The starting design is a 124-residue nanobody against the copper chaperone CopZ from Pedobacter cryoconitis. It lies across the target's strands, with CDR3 reaching over to a helix.

Target sequence: MKMLGLEISNLKDGYCISTVTLSVLNTPGAYLIAVLPGIMVISYEPLLTSVEKIMRAVTRLGYKIKKIVQ

Starting nanobody: QVQLQESGGGLVQAGGSLRLSCTVSGRIFSSSSMGWFRQAAGKGREFVAAMSWSGGFTYHTDSVKGRFTISKDSAKNTMYLQMNSLKPEDTAVYYCAHSDVGYRSRPGAYAINWGQGTQVTVSS

Predicted structure:
Amino acid sequence: MKMLGLEISNLKDGYCISTVTLSVLNTPGAYLIAVLPGIMVISYEPLLTSVEKIMRAVTRLGYKIKKIVQ
Amino acid sequence: QVQLQESGGGLVQAGGSLRLSCTVSGRIFSSSSMGWFRQAAGKGREFVAAMSWSGGFTYHTDSVKGRFTISKDSAKNTMYLQMNSLKPEDTAVYYCAHSDVGYRSRPGAYAINWGQGTQVTVSS
Repeated sequence: MKMLGLEISNLKDGYCISTVTLSVLNTPGAYLIAVLPGIMVISYEPLLTSVEKIMRAVTRLGYKIKKIVQ
Repeated sequence: QVQLQESGGGLVQAGGSLRLSCTVSGRIFSSSSMGWFRQAAGKGREFVAAMSWSGGFTYHTDSVKGRFTISKDSAKNTMYLQMNSLKPEDTAVYYCAHSDVGYRSRPGAYAINWGQGTQVTVSS
């Protein structure tokens, strides 16, 4: 398992956060550790998914990722 | 409804330490996320550290990693930020934040709460 932190632009309200959370959780091998306004912390299995696939789960909804921390 | 109260801010010399507290009143679910943000004068609010309320995992932004430690005392319903090796660049109003994570739950069951903030000033 590896850890991934994402700072996400304009992720402020509960509906937006819930929607992005569901998209990330639909990524096989990704698990949500914490979520706060503009911040998602994700544990993932490198054999099942990748940073790029997880980022795409966020960006395909129209959100921009400001910063990535591993 | 969850209510958050920060304390422990103040004036400290560079190299010094402070411990911030965030006391939580109201119902906290084990899936809740808690964290610290800060806002320097004239700047946007930036992320500092986060944890899950169920325990075990913490996450710190790179600029504070190794110097700041987020933690909790579940018996006291309190989250902490231990700040060591403080720098003038750490000067800001520090806010605690709470949010619920709806694990496979319906959209919109998510609440976001902020404290009022506590000032930390680090003199050179």

Numbering is sequential along each chain, with no antibody scheme. Every structure and effect here is computed, from comparisons of predicted interfaces, and none is measured.

The binder's Phe57 and Tyr59 in CDR2 cover a largely nonpolar patch formed by the target's Met3, Gly5, Ile33, Val41 and Val69. Binder Ser33 lies along target Ala34 to Leu36, and both it and Ser99 hydrogen bond to the backbone of target Val35. Framework Phe37, Phe47 and Trp114 meet the target's Leu36, Ile39 and Pro37, respectively. In CDR3, Val101 rests against target Leu32 and Val35, while Pro107, Tyr110 and Ile112 reach the helix at Ile17 and Leu22.

Each variant is built on and compared with the working design, meaning the best one up to that point.

## Variant 1: positions 103 and 110

Tyr103Phe + Tyr110Asn is predicted to leave binding about the same. In CDR3, Tyr103 only grazes target Leu25, and Phe103 has no steady contact. Asn110 gives up the tyrosine's contact with target Ile17 but hydrogen bonds to neighbouring Ser18, possibly an even trade. The starting design remains the working design.

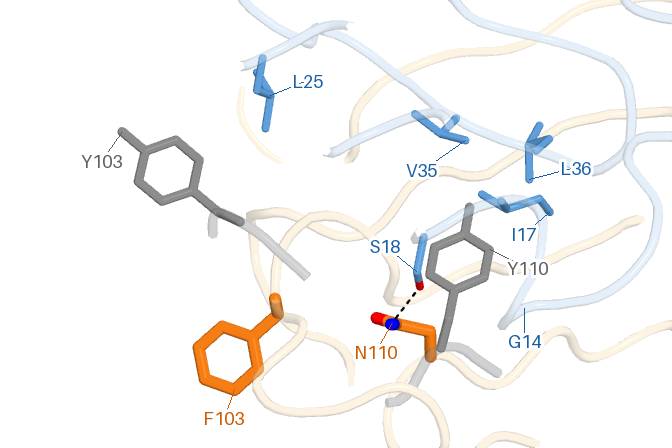
Tyr103Phe + Tyr110Asn near target Ile17, Ser18 and Leu25, with old side chains gray, new ones orange and target residues blue. In every panel, a dashed line is a polar contact in that particular model; the description keeps to bonds found in a majority of the models.

## Variant 2: positions 105 and 107

For Ser105Phe + Pro107Leu, the predicted outcome is little change in affinity. Ser105 just brushes target Leu22, whereas Phe105 settles against Thr21 on the same helix. Leu107 loses the proline's contact with target Leu22, and binder Tyr59 leaves target Gly5. The gain and losses may cancel, and neither mutation is kept.

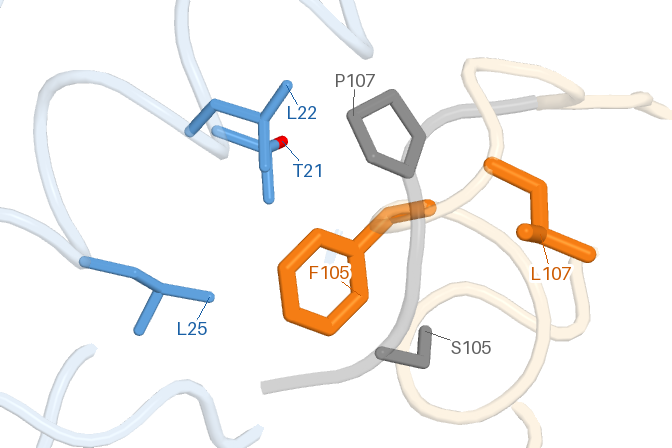
Ser105Phe + Pro107Leu near target Thr21, Leu22 and Leu25, with the old binder laid onto the new pose.

## Variant 3: positions 35 and 108

The Gly35Val + Gly108Asn variant shows far poorer predicted binding. Gly35 in CDR1 sits lightly against target Leu36, and Gly108 in CDR3 skims target Tyr15 and Ser18. The variant has no reliable pose, so its contacts can't be read. Either glycine may occupy a spot with no room for a side chain.

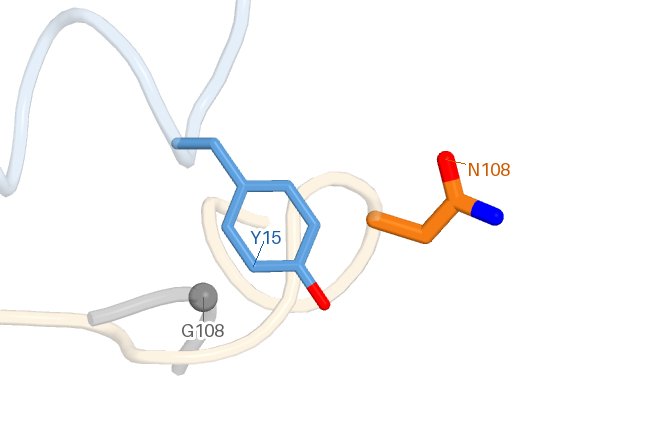
Gly108Asn near target Tyr15, with the variant laid onto the earlier design's pose.

## Variant 4: positions 35 and 59

With Gly35Asp + Tyr59Ala included, the binder is expected to fall far short of the working design. Again there is no trustworthy pose. Asp35 would put a charge beside the nonpolar target Leu36, while Ala59 removes the ring that covers target Gly5, Val41 and Val69. Either could account for the drop.

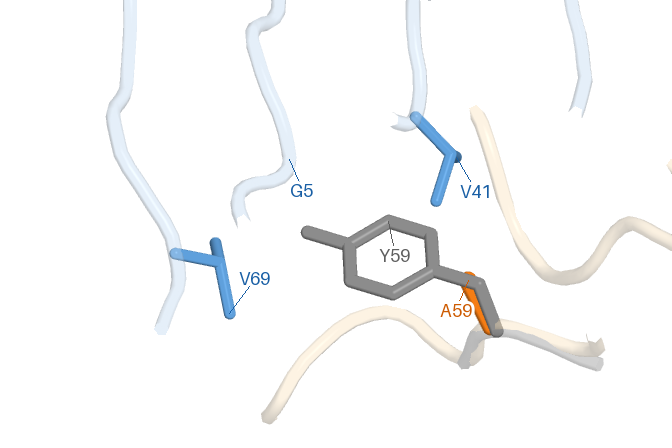
Tyr59Ala near target Gly5, Val41 and Val69, with the variant laid onto the earlier design's pose.

## Variant 5: positions 97 and 99

Bearing Ala97Trp + Ser99Asp, the binder is predicted to bind much less strongly, and its placement is uncertain. Ala97, at the base of CDR3, is just within reach of target Leu36, so tryptophan may crowd that spot. Ser99 hydrogen bonds to the backbone of target Val35, and aspartate, normally charged, cannot act as a donor the way a hydroxyl can.

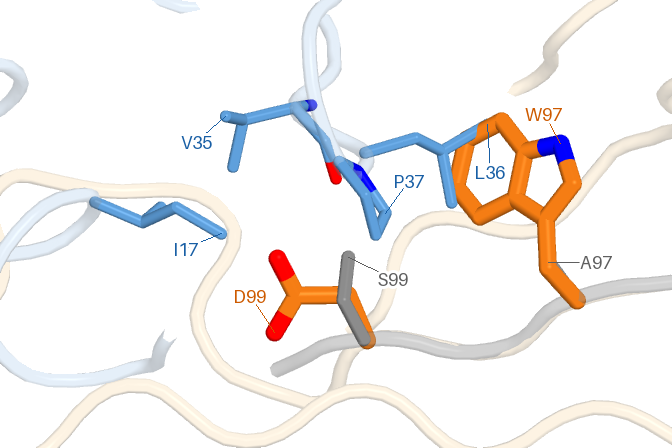
Ala97Trp + Ser99Asp near target Ile17, Val35, Leu36 and Pro37, with the variant laid onto the earlier design's pose.

## Variant 6: positions 52 and 99

What Ser52Glu + Ser99Pro does to predicted binding is weaken it, and no dependable pose emerges. Ser52 in CDR2 lightly touches target Ile33 and Ala34, which offer a glutamate no countercharge. Proline removes the hydroxyl that bonds to target Val35 and also constrains the CDR3 backbone. The two effects can't be separated.

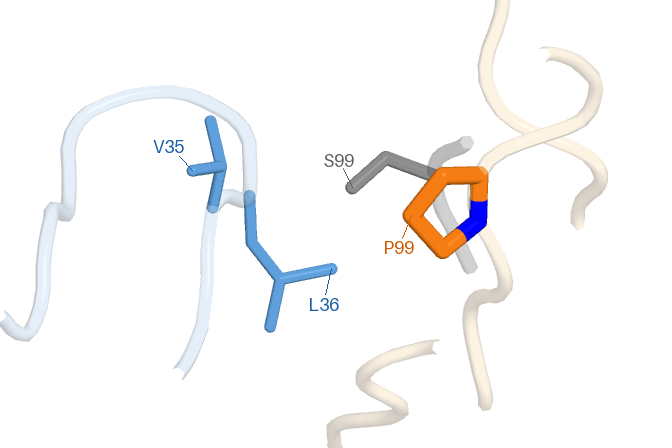
Ser99Pro near target Val35 and Leu36.

## Variant 7: positions 54 and 112

Ser54Gly + Ile112Tyr is predicted to make a better binder. Position 54 in CDR2 has no steady target contact before or after. Ile112 touches target Ile17 and Pro37, while Tyr112 keeps only Pro37, and aromatic rings often sit well against proline.

Further away, binder Phe47 gains target Val69, and Tyr59 extends to target Met3 and Leu4. The benefit may therefore come from how the whole nanobody seats itself, and neither mutation can be credited alone. Both go into the working design.

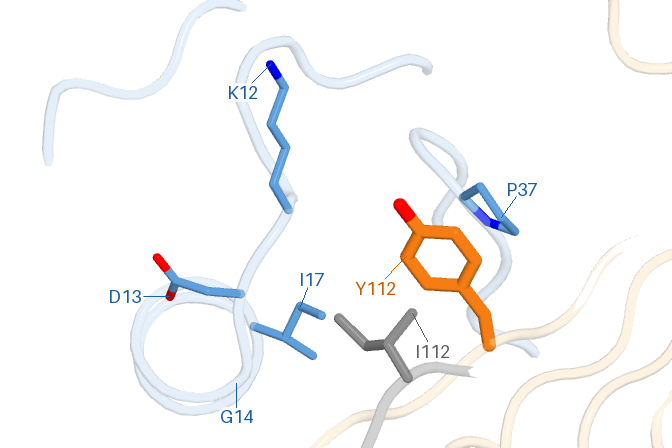
Ile112Tyr near target Lys12, Asp13, Gly14, Ile17 and Pro37.

## Variant 8: positions 52 and 59

For Ser52Lys + Tyr59Leu, the prediction is a large loss of affinity. In the working design, Tyr59 spans target Met3, Leu4, Gly5, Val41 and Val69, hydrogen bonding to the backbone of Gly5 and Val69. Leu59 retains only Val69. Lys52, like the serine, merely grazes target Ile33.

Binder Phe47 and Phe57 pick up contacts, but Ser33 loses its hold on target Val35, hydrogen bond included. The disturbance thus extends into CDR1, though this pair alone can't show which mutation causes it.

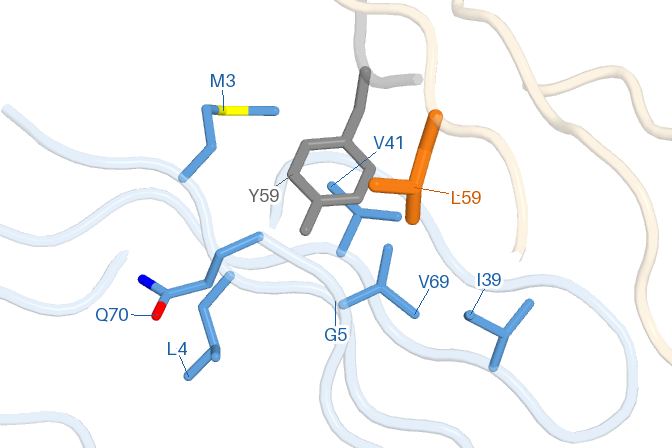
Tyr59Leu near target Met3, Leu4, Gly5, Val41 and Val69.

## Variant 9: positions 33 and 103

The Ser33Val + Tyr103Lys variant shows poorer predicted binding. Lacking a hydroxyl, binder Val33 loses the bond to target Val35 and touches only Ala34 and Val41. Tyr103 in the working design lies against target Ile33, with a backbone-to-backbone hydrogen bond, whereas Lys103 has no steady contact.

The pose shifts, with binder Phe57 moving off target Ile33 toward Gly5, Val41 and Val69. Losing these anchors along the target strand plausibly lets the nanobody slide.

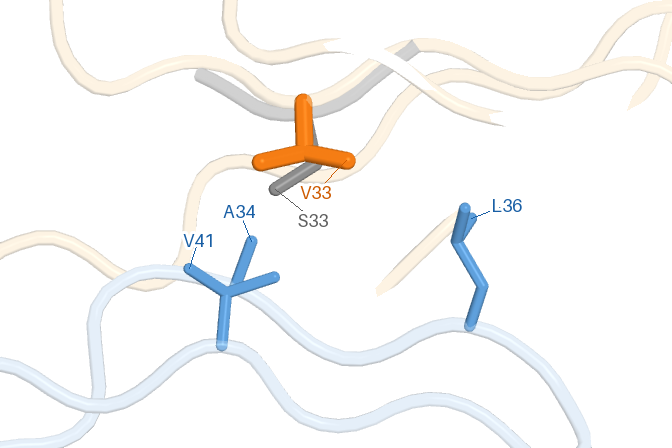
Ser33Val near target Ala34, Leu36 and Val41, with the old binder laid onto the new pose.

## Variant 10: positions 107 and 108

With Pro107Gln + Gly108His, the binder is expected to underperform the working design. Pro107 brushes target Ser18 and Leu22, and the Gly108 backbone hydrogen bonds to Ser18. Neither replacement holds a contact, and binder Tyr103 also lets go of target Ile33. Proline and glycine both shape loops, so CDR3 has probably rearranged.

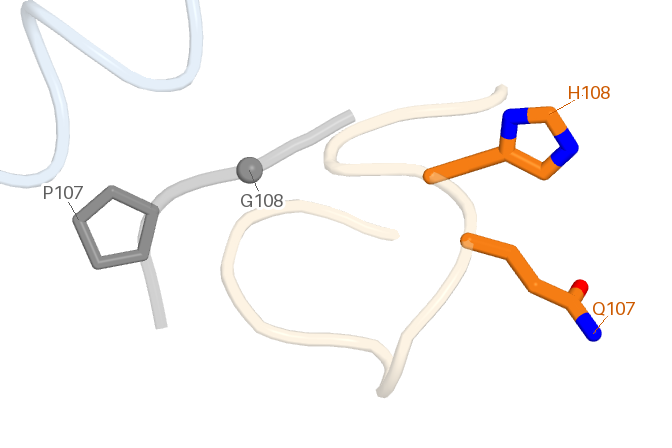
Pro107Gln + Gly108His, with the old binder laid onto the new pose and no target residue close enough to draw.

## Variant 11: positions 107 and 110

Bearing Pro107Thr + Tyr110Trp, the binder is predicted to bind far less strongly. Locally it looks richer: the Thr107 backbone hydrogen bonds to target Tyr15, and Trp110 expands from the tyrosine's Ile17 contact to target Gly14, Ser18, Thr21 and Val35.

However, binder Val101 loses target Val35, Tyr103 loses its backbone bond to target Ile33, and Phe47 leaves target Val69. The bulky indole may gain its contacts by displacing its neighbours.

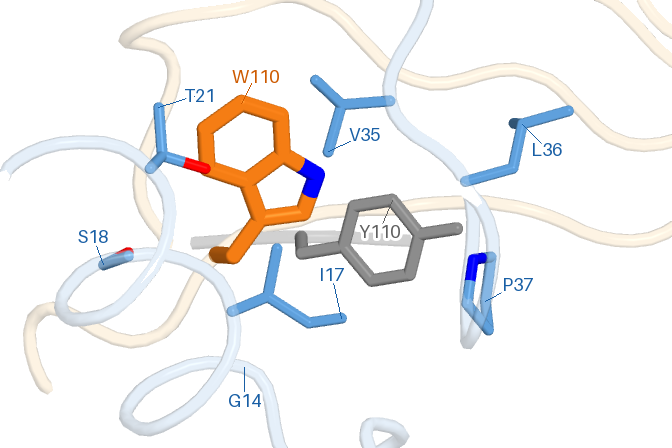
Tyr110Trp near target Gly14, Ile17, Ser18, Thr21 and Val35.

## Variant 12: positions 99 and 102

What Ser99Asp + Gly102Phe does to modelled binding is weaken it sharply. Asp99 loses the serine's hydrogen bond and only skims target Val35 and Leu36, poor company for a charge. Gly102 runs lightly along target Leu32 to Val35, but Phe102 finds no steady partner. Binder Phe47 and Tyr59 also lose contacts, suggesting that a poor fit in CDR3 spreads across the interface.

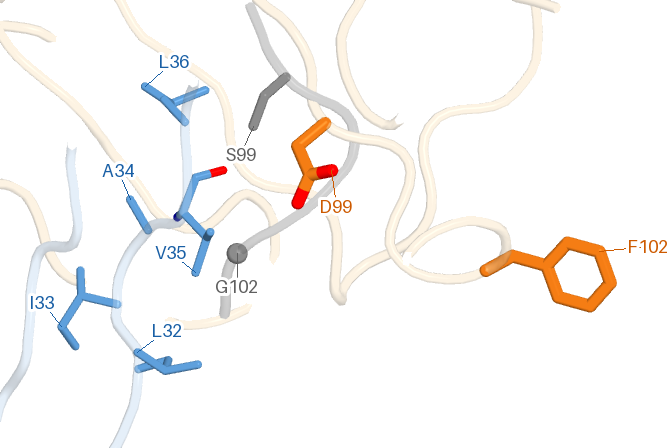
Ser99Asp + Gly102Phe along target Leu32 to Leu36.

## Variant 13: positions 102 and 105

Gly102Tyr + Ser105Gly is predicted to leave a far poorer binder. Gly102's light contact with the target strand disappears, as does Ser105's with target Leu32. Binder Tyr103 comes away from target Ile33, backbone bond included. Both rings tried at 102 accompany large drops, hinting that the loop needs glycine's size or flexibility there.

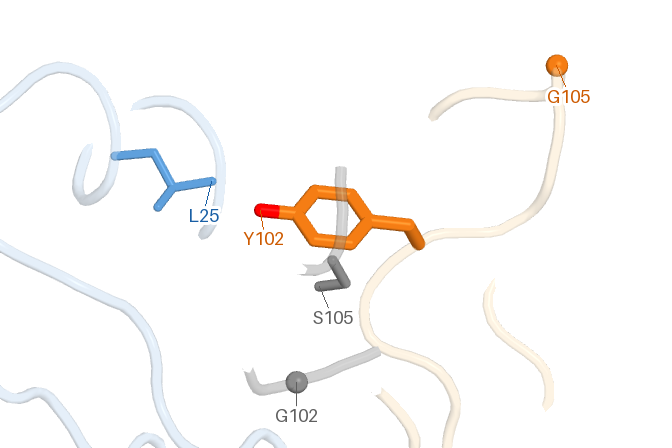
Gly102Tyr + Ser105Gly near target Leu25, with the old binder laid onto the new pose.

## Variant 14: positions 34 and 59

For Met34Phe + Tyr59Asn, the predicted outcome is a steep loss of affinity, with no reliable pose. Met34 in CDR1 hardly reaches target Leu36. This position usually faces the nanobody core, which a ring could disturb. Asn59 puts a short polar group where tyrosine covers target Met3, Val41 and Val69, likely a poor match.

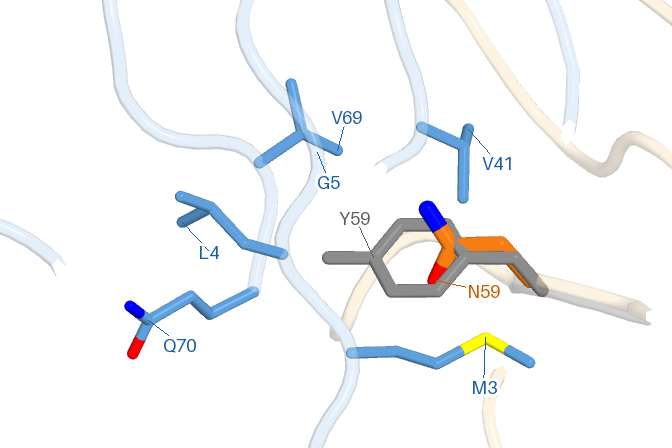
Tyr59Asn near target Met3, Gly5, Val41 and Val69, with the variant laid onto the earlier design's pose.

## Variant 15: positions 59 and 99

The Tyr59Leu + Ser99Ala variant shows better predicted binding. Leu59 forgoes the tyrosine's hydrogen bonds but lies against target Met3, Val41, Val69 and Gln70. Ala99 gives up the bond to target Val35 and sits lightly by Val35 and Leu36. Nonpolar side chains seem to suit both spots well enough to do without those bonds.

CDR3 also resettles. Tyr103 leaves target Ile33, while Val101 reaches Ile17 and the Gly102 backbone bonds to Ser18 on the target helix. Binder Ser52 now rests against target Ile33, though Phe37 loses target Ile39.

Both mutations join the working design, with the credit shared. Since Leu59 is accommodated here, Lys52 becomes the likelier cause of the drop in variant 8.

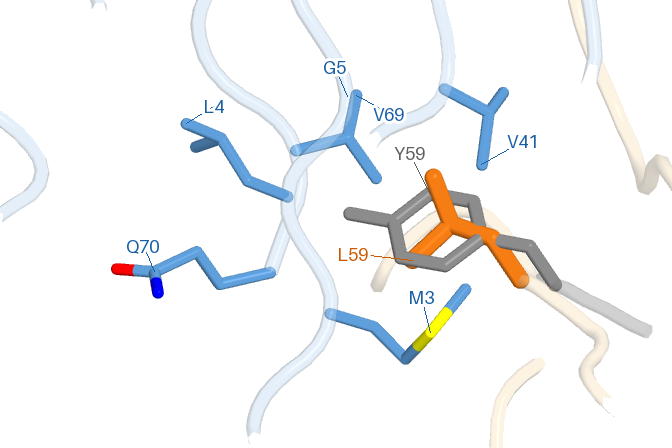
Tyr59Leu near target Met3, Val41, Val69 and Gln70.

## Variant 16: positions 31 and 52

With Ser31Thr + Ser52Lys, the binder is expected to trail the working design by a wide margin. Position 31 in CDR1 has no steady contact either way, and Lys52 touches target Ile33 as the serine does. Binder Phe37 and Phe57 gain contacts, but Leu59 loses target Met3, and Val101 and Gly102 release target Ile17 and Ser18. The long lysine may force a different seating.

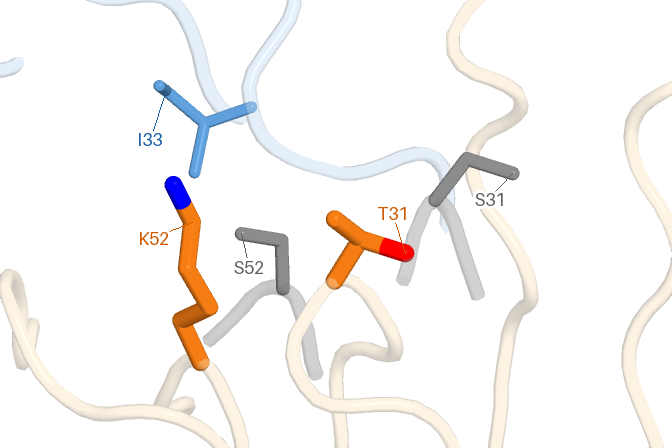
Ser31Thr + Ser52Lys near target Ile33.

## Variant 17: positions 52 and 109

Bearing Ser52Lys + Ala109Ser, the binder is predicted to bind much more weakly. Position 109 in CDR3 stays off the target. Lys52 adds a hydrogen bond to the backbone of target Ile33, yet binder Ser33 loses its close fit against target Val35, and Val101 and Gly102 again come off the helix. The new bond apparently doesn't cover the cost.

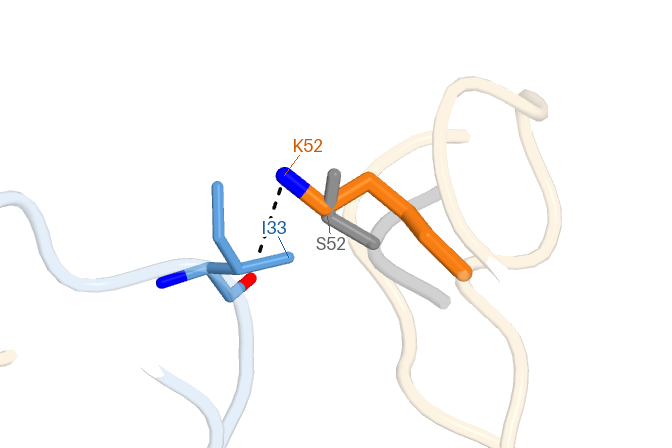
Ser52Lys beside target Ile33.

## Variant 18: positions 52 and 111

What Ser52Lys + Ala111Thr does to predicted binding is weaken it greatly. Neither residue at 111 in CDR3 holds a target contact. Lys52 again bonds to the target Ile33 backbone, and binder Thr61 bonds to target Lys67. Meanwhile, Leu59 loses target Met3 and Gln70, and Ser33 loosens from target Val35, so added polar bonds seem to come at the expense of fit.

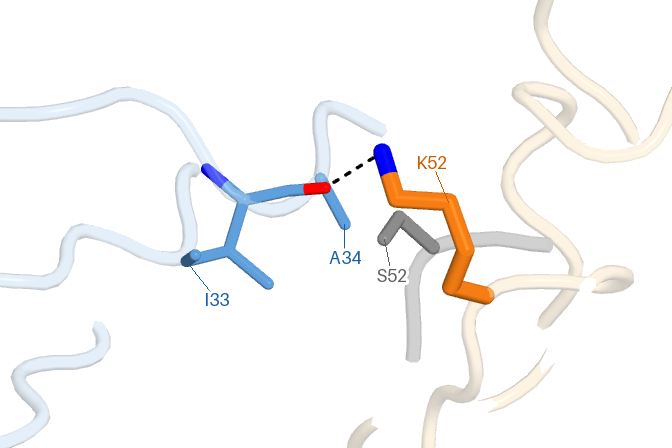
Ser52Lys near target Ile33 and Ala34.

## Variant 19: positions 52 and 105

Ser52Lys + Ser105Arg is predicted to give a far poorer binder. Position 105 has no steady contact before or after, and Lys52 now only brushes target Ile33. Binder Leu59 loses target Met3 and Gln70, and Val101 loses target Ile17.

Lys52 is never tested alone, but every variant carrying it drops sharply, with binder Phe57 gaining target Val41 each time. That points to the lysine shifting CDR2. The working design stays as it is.

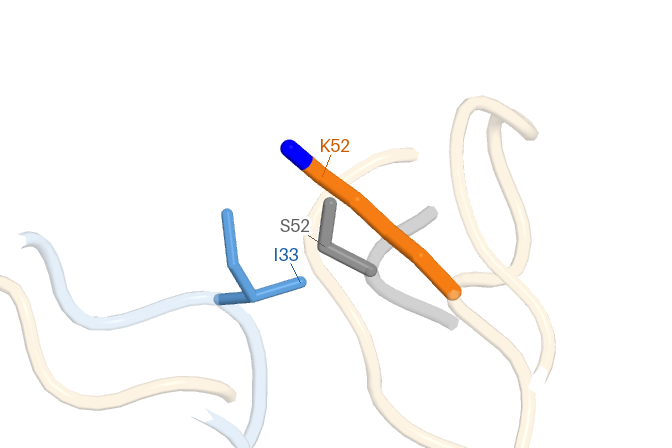
Ser52Lys next to target Ile33.

## The resulting design

The best design overall is variant 15, which carries Ser54Gly + Tyr59Leu + Ser99Ala + Ile112Tyr. It is predicted to bind far better than the start, with a confidently modelled interface.

Final sequence: QVQLQESGGGLVQAGGSLRLSCTVSGRIFSSSSMGWFRQAAGKGREFVAAMSWGGGFTLHTDSVKGRFTISKDSAKNTMYLQMNSLKPEDTAVYYCAHADVGYRSRPGAYAYNWGQGTQVTVSS

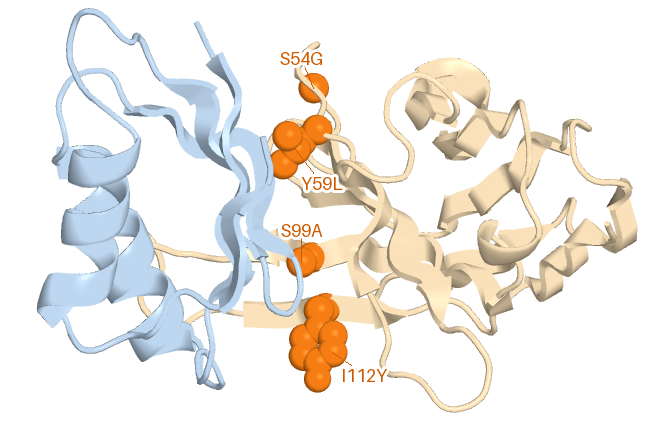
The whole final complex, with the target pale blue, the binder pale orange and the side chains that differ from the start as orange spheres.

## What this target wants from a binder

The predictions favor nonpolar cover over the target's strands. Binder Phe57 and Leu59 handle the patch around target Met3, Ile33, Val41 and Val69, while Phe37 and Phe47 meet target Leu36, Ile39 and Val69. Position 59 appears to need a sizeable hydrophobic side chain, leucine or tyrosine, rather than alanine or asparagine. Binder Tyr112 and Trp114 both bring rings to target Pro37.

Along the target helix, the favored arrangement has binder Val101 and Tyr110 against Ile17, with Tyr103 across Ser18, Thr21, Leu22, Leu25 and Leu32. The hydrogen bonds here run from the backbones of binder Gly102 and Gly108 to target Ser18. Elsewhere, binder Ser33 and Lys65 bond to the backbones of target Val35 and Gln70, respectively.

Where the binder passes close to the target, the predictions favor small residues: serine at 33 and 52, alanine or serine at 99, and glycine at 35, 102 and 108. They disfavor charge at 52 or 99, rings at 102 and extra bulk at 97 or 110. Because mutations come in pairs, these preferences are inferences, with the firmest being to keep lysine out of position 52.